Substitutions in a minibinder against a gammaproteobacterial RNA-binding protein

The starting design is a 91-residue minibinder that sets its first strand and first helix against an RNA-binding protein from Gammaproteobacteria, at a site that includes both ends of the target chain.

Target sequence: MLDKKQKRHLKARAHPLRPVVLTGQLGLTEAVLAEIDRALTAHELIKVRINAEDRQARREMAQQICDRLDAELVQILGHVATLYRENPEE

Starting design: SPLPRRYNFKLKRGGGGEPVELFQLRRDKKTGRYILYRAPPDRPEERVPVKELSEEEARRIVELRRRVRWDDDEEARRELRALVERYEAEQ

Folding the sequences together gives this model.
């Protein structure tokens, strides 16, 4: 539930970040989800490289990740999804 | 965008010196309603229910918490404290 201002701010913060997790040939495994979960806990704002067949498949996978991990999708640029999940602190 | 199915936040209940409490907002998959829990911040599994919330009530909590976090909004902080206190009293 991010508003326009918040999304714009997060996109700017995300611009210099490197992807921290990559989906592999096996797609969205439990191991990959656990890695993304840990990265969201550690950083709140992360980039994930999504290896899927086409643009629609990449968006569907990004949405699956967000649904599974209670994260919000900030944007997808090419093969990279920007994800956000705030921690209870701060 | 939709509310998260799980949303956790810490809140200091009083002025200075009061302990921080952990609140946990969880959506019931079957009904779509939320339950607000409270837990010690170091023992989140010891949560107790505070109140079952409508989607609108849950949305208000998330909105207030984000105003506190993003804008350091003191009025939103006081409103969030008052709202949680009211929900506890309604039980």
């Amino acid at each position: 539930m991010l508003d326009k201002k918040q999304k714009r701010h997060l996109k700017a913060r995300a611009h210099p970040l490197r992807p921290v997790v990559l989906t592999g040939q096996l797609g969205l495994t439990e191991a990959v989800l656990a890695e993304i979960d840990r990265a969201l806990t550690a950083h709140e704002l992360i980039k994930v490289r999504i290896n899927a067949e086409d643009r629609q498949a990449r968006r569907e996978m990004a949405q699956q990740i967000c649904d599974r991990l209670d994260a919000e999708l900030v944007q997808i640029l090419g093969h990279v999804a920007t994800l956000y999940r705030e921690n209870p602190e701060e | 965008s939709p509310l998260p199915r799980r949303y956790n936040f810490k809140l200091k209940r009083g002025g200075g010196g009061e302990p921080v409490e952990l609140f946990q907002l969880r959506r019931d998959k079957k009904t779509g309603r939320y339950i607000l829990y409270r837990a010690p911040p170091d023992r989140p599994e010891e949560r107790v229910p505070v109140k079952e919330l409508s989607e609108e009530e849950a949305r208000r909590i998330v909105e207030l918490r984000r105003r506190v976090r993003w804008d350091d909004d003191e009025e939103a902080r006081r409103e969030l404290r008052a709202l949680v206190e009211r929900y506890e009293a309604e039980q």

On the binder's strand, Arg6 pairs with target Asp70, while Tyr7, Asn8 and Lys10 follow the target's acidic C-terminal tail. On the helix, Arg66 pairs with target Glu72 and Glu86, Arg69 pairs with target Glu44, and Trp70 rests against the target's N-terminal helix. Every structure and binding outcome here is computed rather than measured. Each step alters the best binder so far, called the baseline.

1. Changing arginine 66 to lysine gives a poorer predicted binder. From the first helix, the arginine forms salt bridges with target Glu72 and Glu86, lies against Leu2 and hydrogen-bonds to the Met1 backbone. The lysine variant cannot be placed reliably on the target, which suggests that charge alone does not replace arginine's reach and hydrogen bonding in this background.

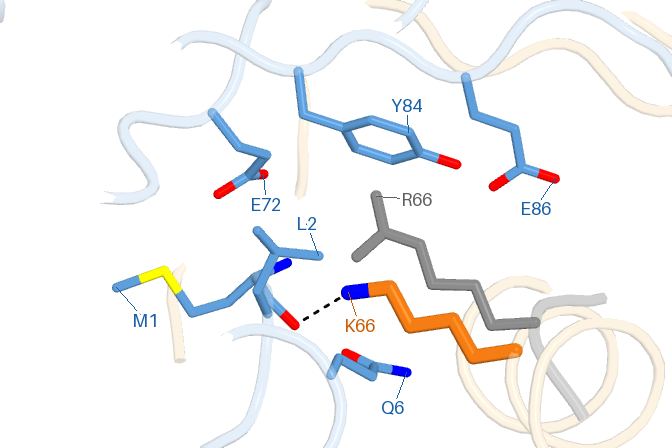
Arginine 66 (gray) to lysine (orange), with target residues in blue, including Met1, Leu2, Glu72 and Glu86. Only one of the repeated predictions is pictured each time, with dashes for its possible hydrogen bonds; a bond that most other predictions lack is treated as absent in the text.

2. With proline 2 to aspartate and arginine 69 to methionine together, computed binding goes down. Binder Pro2, in the opening loop, only grazes target Met1, whereas Arg69 pairs with target Glu44 and lies against Glu90. The variant's position is uncertain. Losing the salt bridge is a plausible cause, but the two substitutions are not separated.

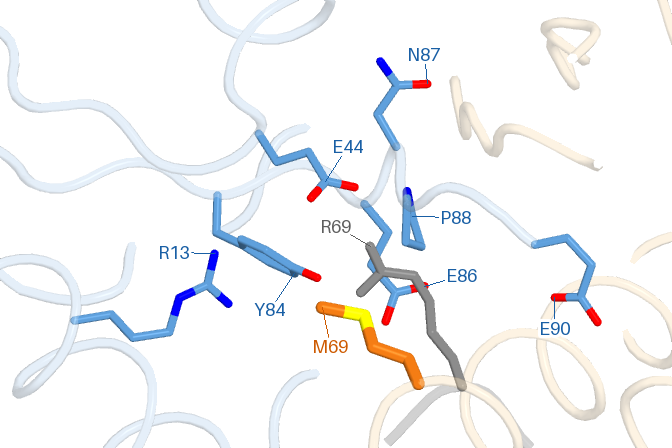
Arginine 69 to methionine, with target Arg13, Glu44, Tyr84 and Glu90.

3. Arginine 69 to aspartate scores below the baseline. No dependable arrangement of the complex emerges. A short, negative side chain replaces the partner of target Glu44, and this acidic patch probably repels it.

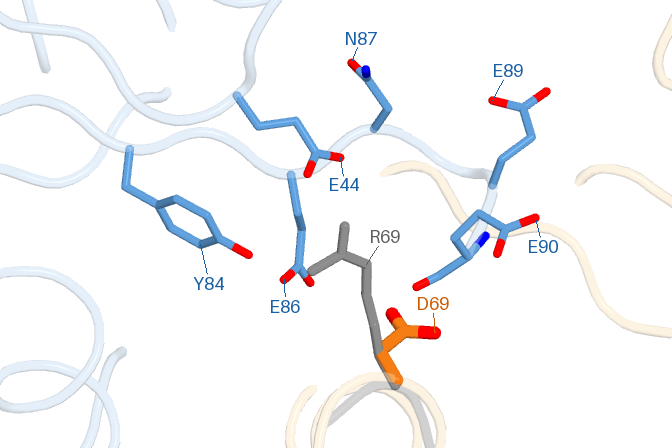
Arginine 69 to aspartate, overlaid on the earlier pose, with target Glu44, Glu86 and Glu90.

4. Arginine 66 to proline is predicted to be damaging. Proline has no charge to offer target Glu72 and Glu86, and its missing backbone amide hydrogen may also disturb the binder's helix. The prediction leaves the docking unresolved.

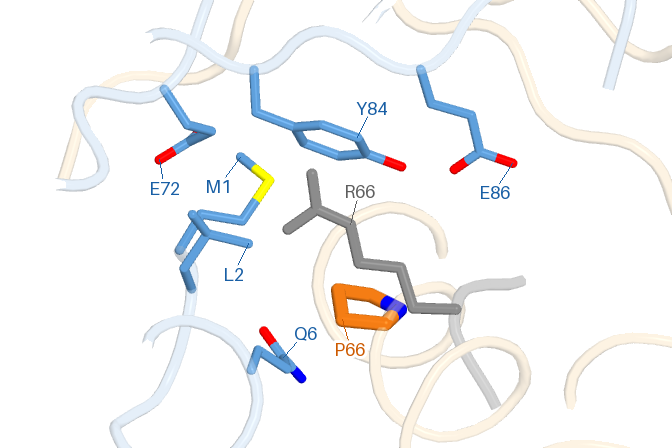
Arginine 66 to proline, with target Leu2, Glu72 and Glu86.

5. Arginine 69 to glutamate is predicted to weaken binding. Glutamate reaches farther than aspartate but would still bring a negative charge toward target Glu44, where arginine makes a salt bridge. This variant also has no reliable placement.

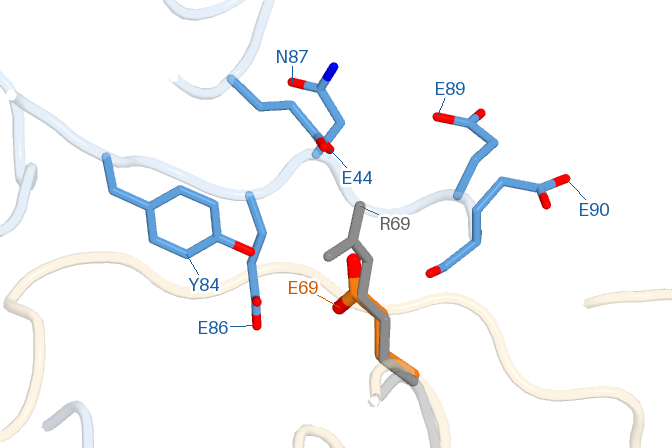
Arginine 69 to glutamate, overlaid on the earlier pose, with target Glu44, Glu89 and Glu90.

6. Changing arginine 66 to phenylalanine lowers computed binding. A ring could in principle cover target Leu2, but it cannot replace the salt bridges to Glu72 and Glu86. That may be why the binder finds no well-defined seat.

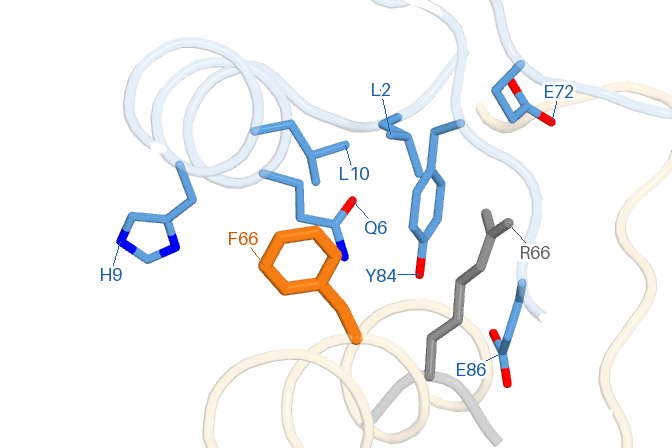
Arginine 66 to phenylalanine, with target Leu2, Glu72, Tyr84 and Glu86.

7. Changing tryptophan 70 to phenylalanine gives a far better predicted binder. Tryptophan, on the first helix, lies against target Gln6, His9 and Leu10. Phenylalanine keeps Gln6 and Leu10 and exchanges His9 for Leu2 and Tyr84, so the smaller ring seems to fit this largely nonpolar patch more closely. Elsewhere, binder Arg5 gains a salt bridge to target Asp70, and binder Arg66 loses its hydrogen bond to target Met1. This variant becomes the baseline.

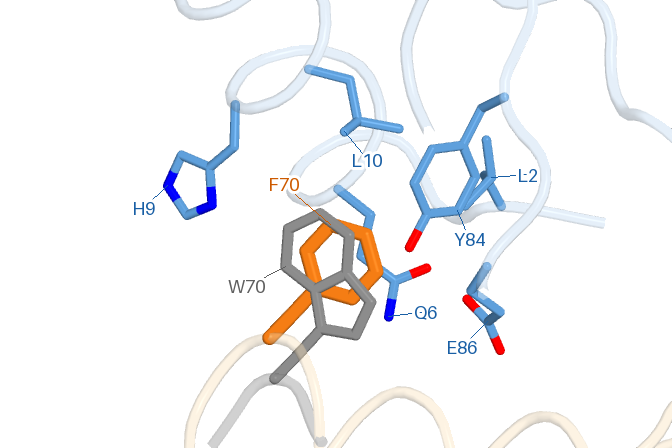
Tryptophan 70 to phenylalanine, with target Leu2, Gln6, His9, Leu10 and Tyr84.

8. Arginine 69 to glutamine scores far below the new baseline. Here the arginine hydrogen-bonds to the backbone of target Asn87 as well as meeting Glu44 and Glu90. Glutamine is polar but neutral, and the variant cannot be positioned with confidence, which points to a need for positive charge.

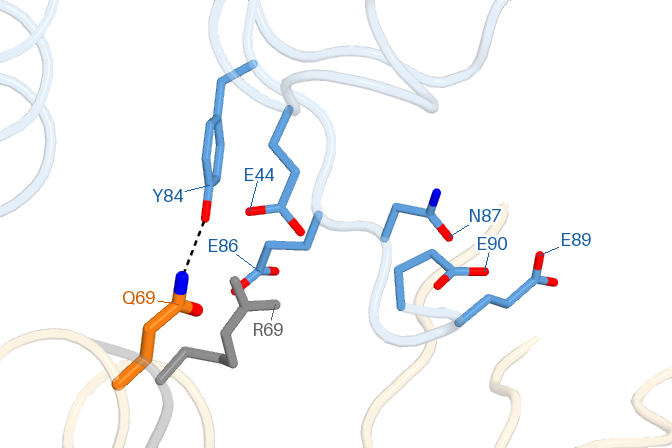
Arginine 69 to glutamine, with target Glu44, Asn87 and Glu90.

9. With arginine 69 to tyrosine, computed binding goes down sharply. The modelled complex is too uncertain to supply new contacts, but a bulky, neutral ring is presumably a poor replacement for the charge facing target Glu44.

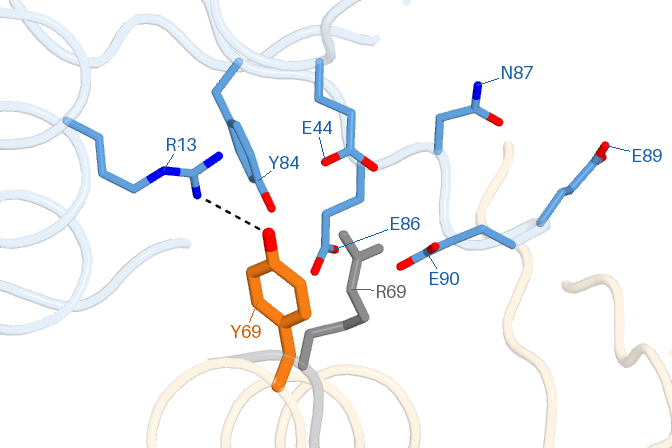
Arginine 69 to tyrosine, with target Arg13, Glu44, Asn87 and Glu90.

10. Phenylalanine 70 to serine is predicted to be severely damaging. Serine is too small and polar to cover target Leu2, Gln6, Leu10 and Tyr84 as the ring does. The binder has no settled position, consistent with the loss of a hydrophobic anchor.

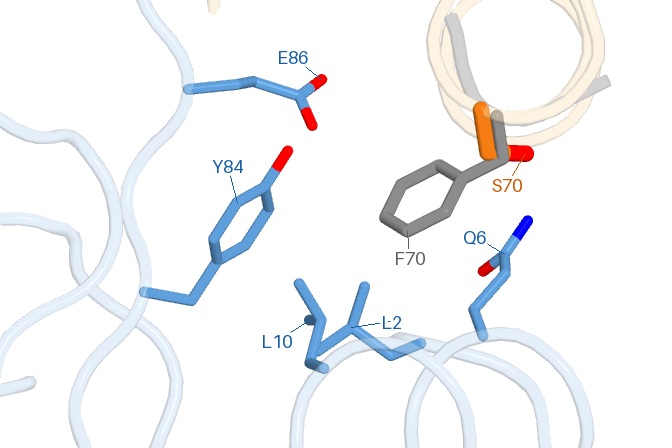
Phenylalanine 70 to serine, overlaid on the earlier pose, with target Leu2, Gln6, Leu10 and Tyr84.

11. Arginine 69 to lysine is predicted to strengthen binding. Lysine keeps the salt bridge to target Glu44 and gives up the contacts with Asn87 and Glu90, while binder Val68 now meets target Glu90. Alone among the replacements tried here it preserves the positive charge, which appears to matter more than arginine's additional contacts. Lys69 is carried forward.

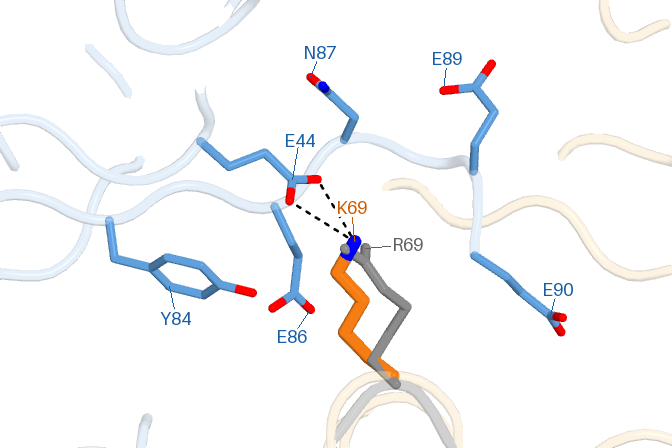
Arginine 69 to lysine, with target Glu44, Asn87 and Glu90.

12. Changing arginine 77 to asparagine makes a much poorer predicted binder. The arginine reaches from the second helix to pair with target Glu90, whereas the short, neutral asparagine makes no lasting contact. Binder Val68 also loses Glu90, and binder Arg65 loses its hydrogen bonds to the backbone of target Asn87 and Glu89. New contacts, from binder Ser1 to target Leu2 and binder Lys69 to target Glu86, evidently do not compensate. Arg77 may help hold the target's tail in place.

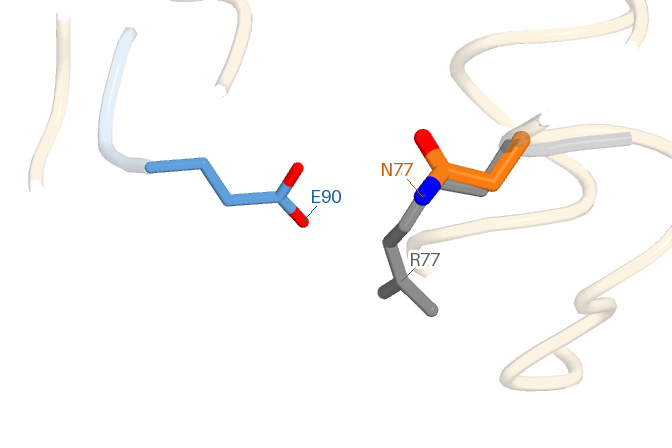
Arginine 77 to asparagine, with target Glu90.

13. Phenylalanine 70 to tryptophan, a return to the starting residue, scores far below the baseline. Tryptophan contacts target Gln6, His9, Leu10 and Tyr84, and hydrogen-bonds to Tyr84, but loses Leu2. Binder Glu63 and Lys69 gain contacts, while binder Asp71 loses a salt bridge to target Lys5. As in step 7, the ring that reaches target Leu2 does better, suggesting that fit outweighs an added hydrogen bond.

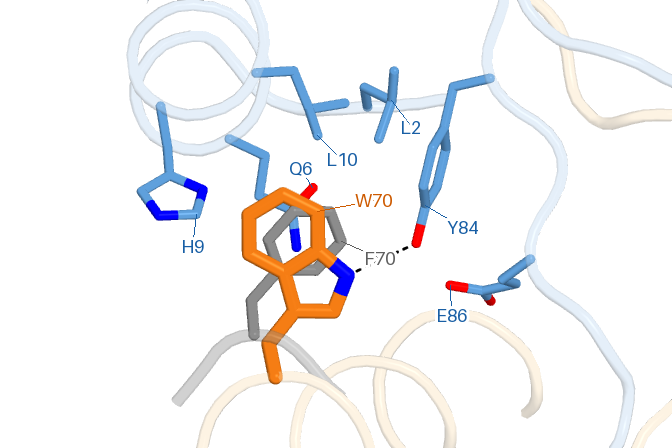
Phenylalanine 70 to tryptophan, with target Leu2, Gln6, His9, Leu10 and Tyr84.

14. With glutamate 63 to arginine, computed binding goes up. The glutamate, on the first helix, has no persistent target contact, and arginine only brushes target Met1, so the contacts do not explain the gain. A more positive binder may simply suit this acidic site. Arg63 joins the baseline.

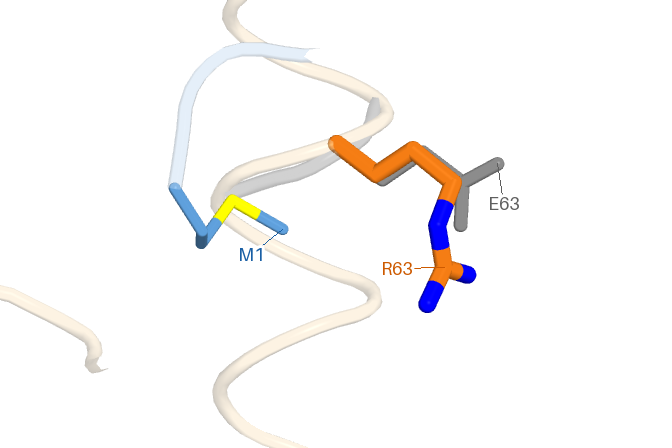
Glutamate 63 to arginine, with target Met1.

15. Phenylalanine 9 to threonine is predicted to weaken binding greatly. Either strand residue makes only glancing contact, phenylalanine with target Pro88 and threonine with Glu89. However, binder Arg6 loses its salt bridge to target Asp70, and binder Lys10 loses its packing against target Pro88 and its salt bridge to Glu89. The ring may brace the strand so that its neighbours can reach the target.

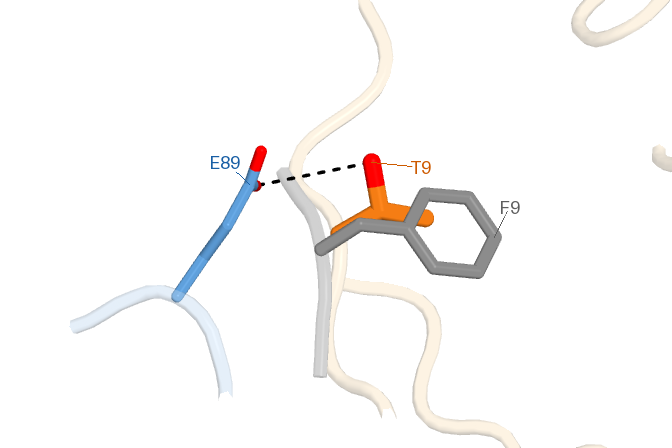
Phenylalanine 9 to threonine, with the old binder overlaid on the new pose beside target Glu89.

16. Combining proline 2 to arginine with arginine 66 to lysine is predicted to be advantageous. Binder position 2 only skims target Met1, before and after. Lys66 keeps the salt bridges to target Glu72 and Glu86 and lies against Met1 and Leu2, where arginine lies against Leu2 and Glu86. Lysine alone does worse in step 1, so either binder Arg2 or the intervening substitutions may account for the difference. Neither substitution can take sole credit, and both are kept.

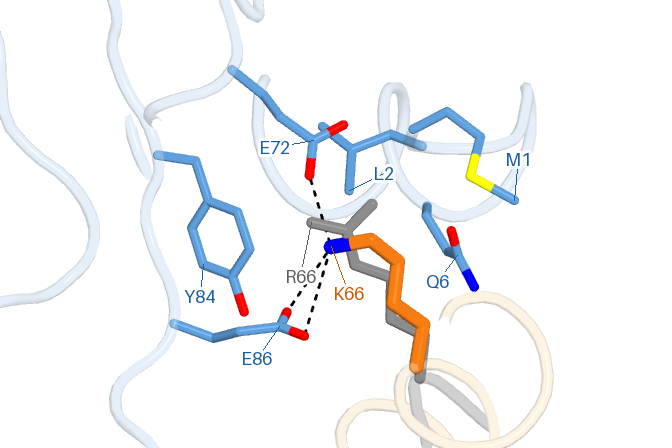
Arginine 66 to lysine, with target Met1, Leu2, Glu72 and Glu86.

17. Phenylalanine 70 to serine, tried on this baseline, sends computed binding far down. The ring now touches target Leu2, Gln6, His9, Leu10 and Tyr84, and without it the complex is again poorly defined. The substitutions adopted since step 10 apparently cannot stand in for this packing.

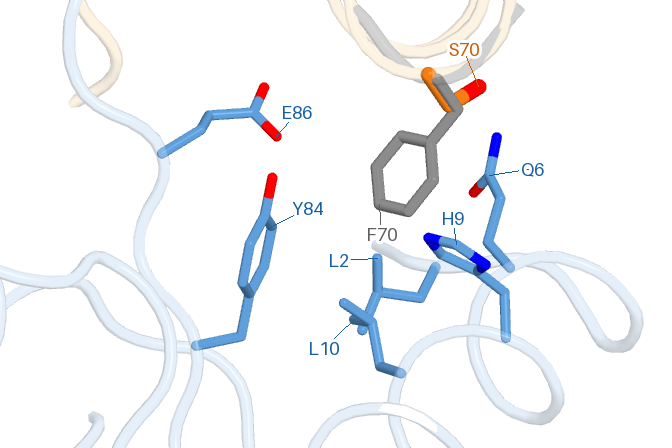
Phenylalanine 70 to serine, overlaid on the earlier pose, with target Leu2, Gln6, His9, Leu10 and Tyr84.

18. Arginine 6 to asparagine together with lysine 66 to histidine yields a far poorer predicted binder. On the strand, Asn6 still touches and hydrogen-bonds to target Asp70, but the salt bridge is gone. On the helix, His66 meets target Leu2, Gln6 and the Met1 backbone without pairing with Glu72 or Glu86. The lost charge pairs are the likely cause, though each substitution's share is unknown.

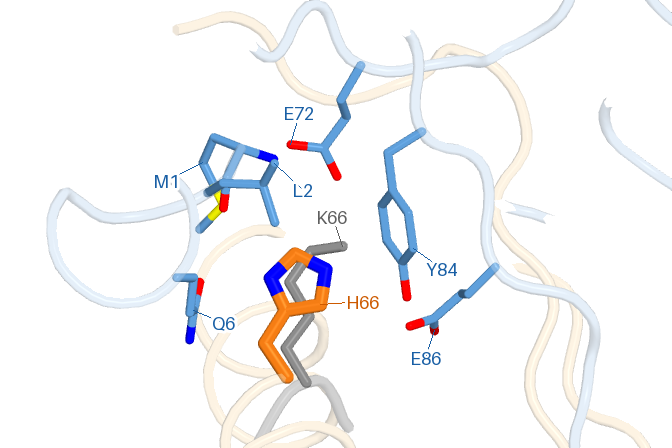
Lysine 66 to histidine, with target Met1, Leu2, Gln6, Glu72 and Glu86.

19. Lysine 10 to tryptophan is predicted to be tolerated, scoring about level with the baseline. Tryptophan keeps the strand's backbone hydrogen bond to target Pro88 and still lies against Pro88 and Glu89. The salt bridge to Glu89 disappears, so it is either dispensable or offset by the larger ring's packing. The baseline retains Lys10.

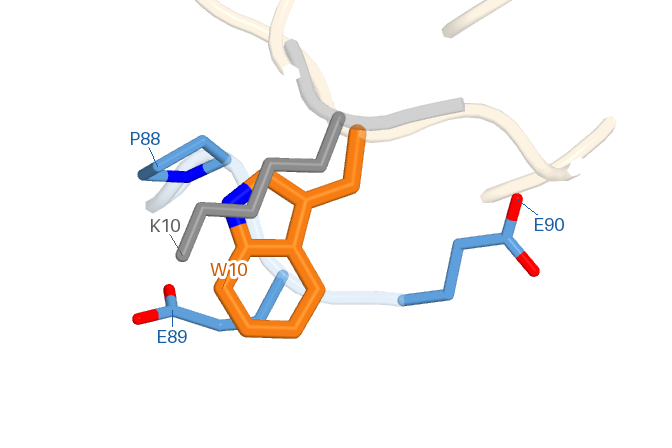
Lysine 10 to tryptophan, with target Pro88, Glu89 and Glu90.

The best design is the one from step 16, a far better predicted binder than the start, with a confidently modelled interface. It carries proline 2 to arginine, glutamate 63 to arginine, arginine 66 to lysine, arginine 69 to lysine and tryptophan 70 to phenylalanine.

Final design: SRLPRRYNFKLKRGGGGEPVELFQLRRDKKTGRYILYRAPPDRPEERVPVKELSEEEARRIVRLRKRVKFDDDEEARRELRALVERYEAEQ

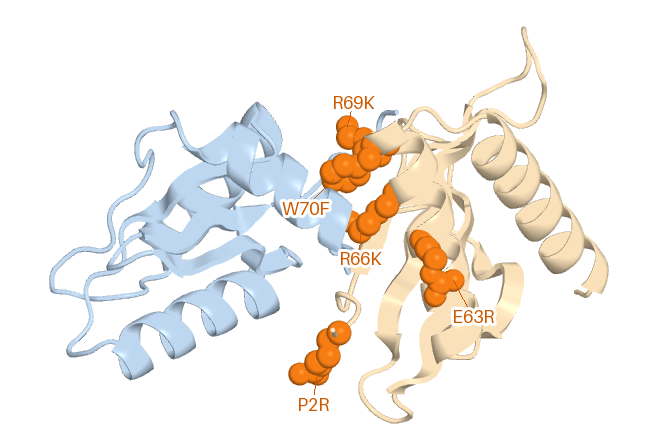
The final complex, with the target pale blue, the binder pale orange and the side chains that differ from the start as orange spheres.

Against this target, the predictions favor a hydrophobic anchor surrounded by positive charges. Binder position 70 does best with phenylalanine, set against target Leu2, Leu10 and Tyr84. Position 69 needs a positive side chain for target Glu44, preferably lysine. Position 66 needs one for target Glu72 and Glu86, with the choice of arginine or lysine depending on the rest of the sequence. Arginine is favored at 77, facing target Glu90, and over glutamate at 63.

On the binder's strand, the predictions support keeping Phe9 despite its slight direct contact, and probably Arg6 opposite target Asp70, while position 10 accepts lysine or tryptophan with its backbone hydrogen bond intact. They disfavor acidic or neutral residues at 69, neutral ones at 66, asparagine at 77, threonine at 9, and either tryptophan or serine at 70.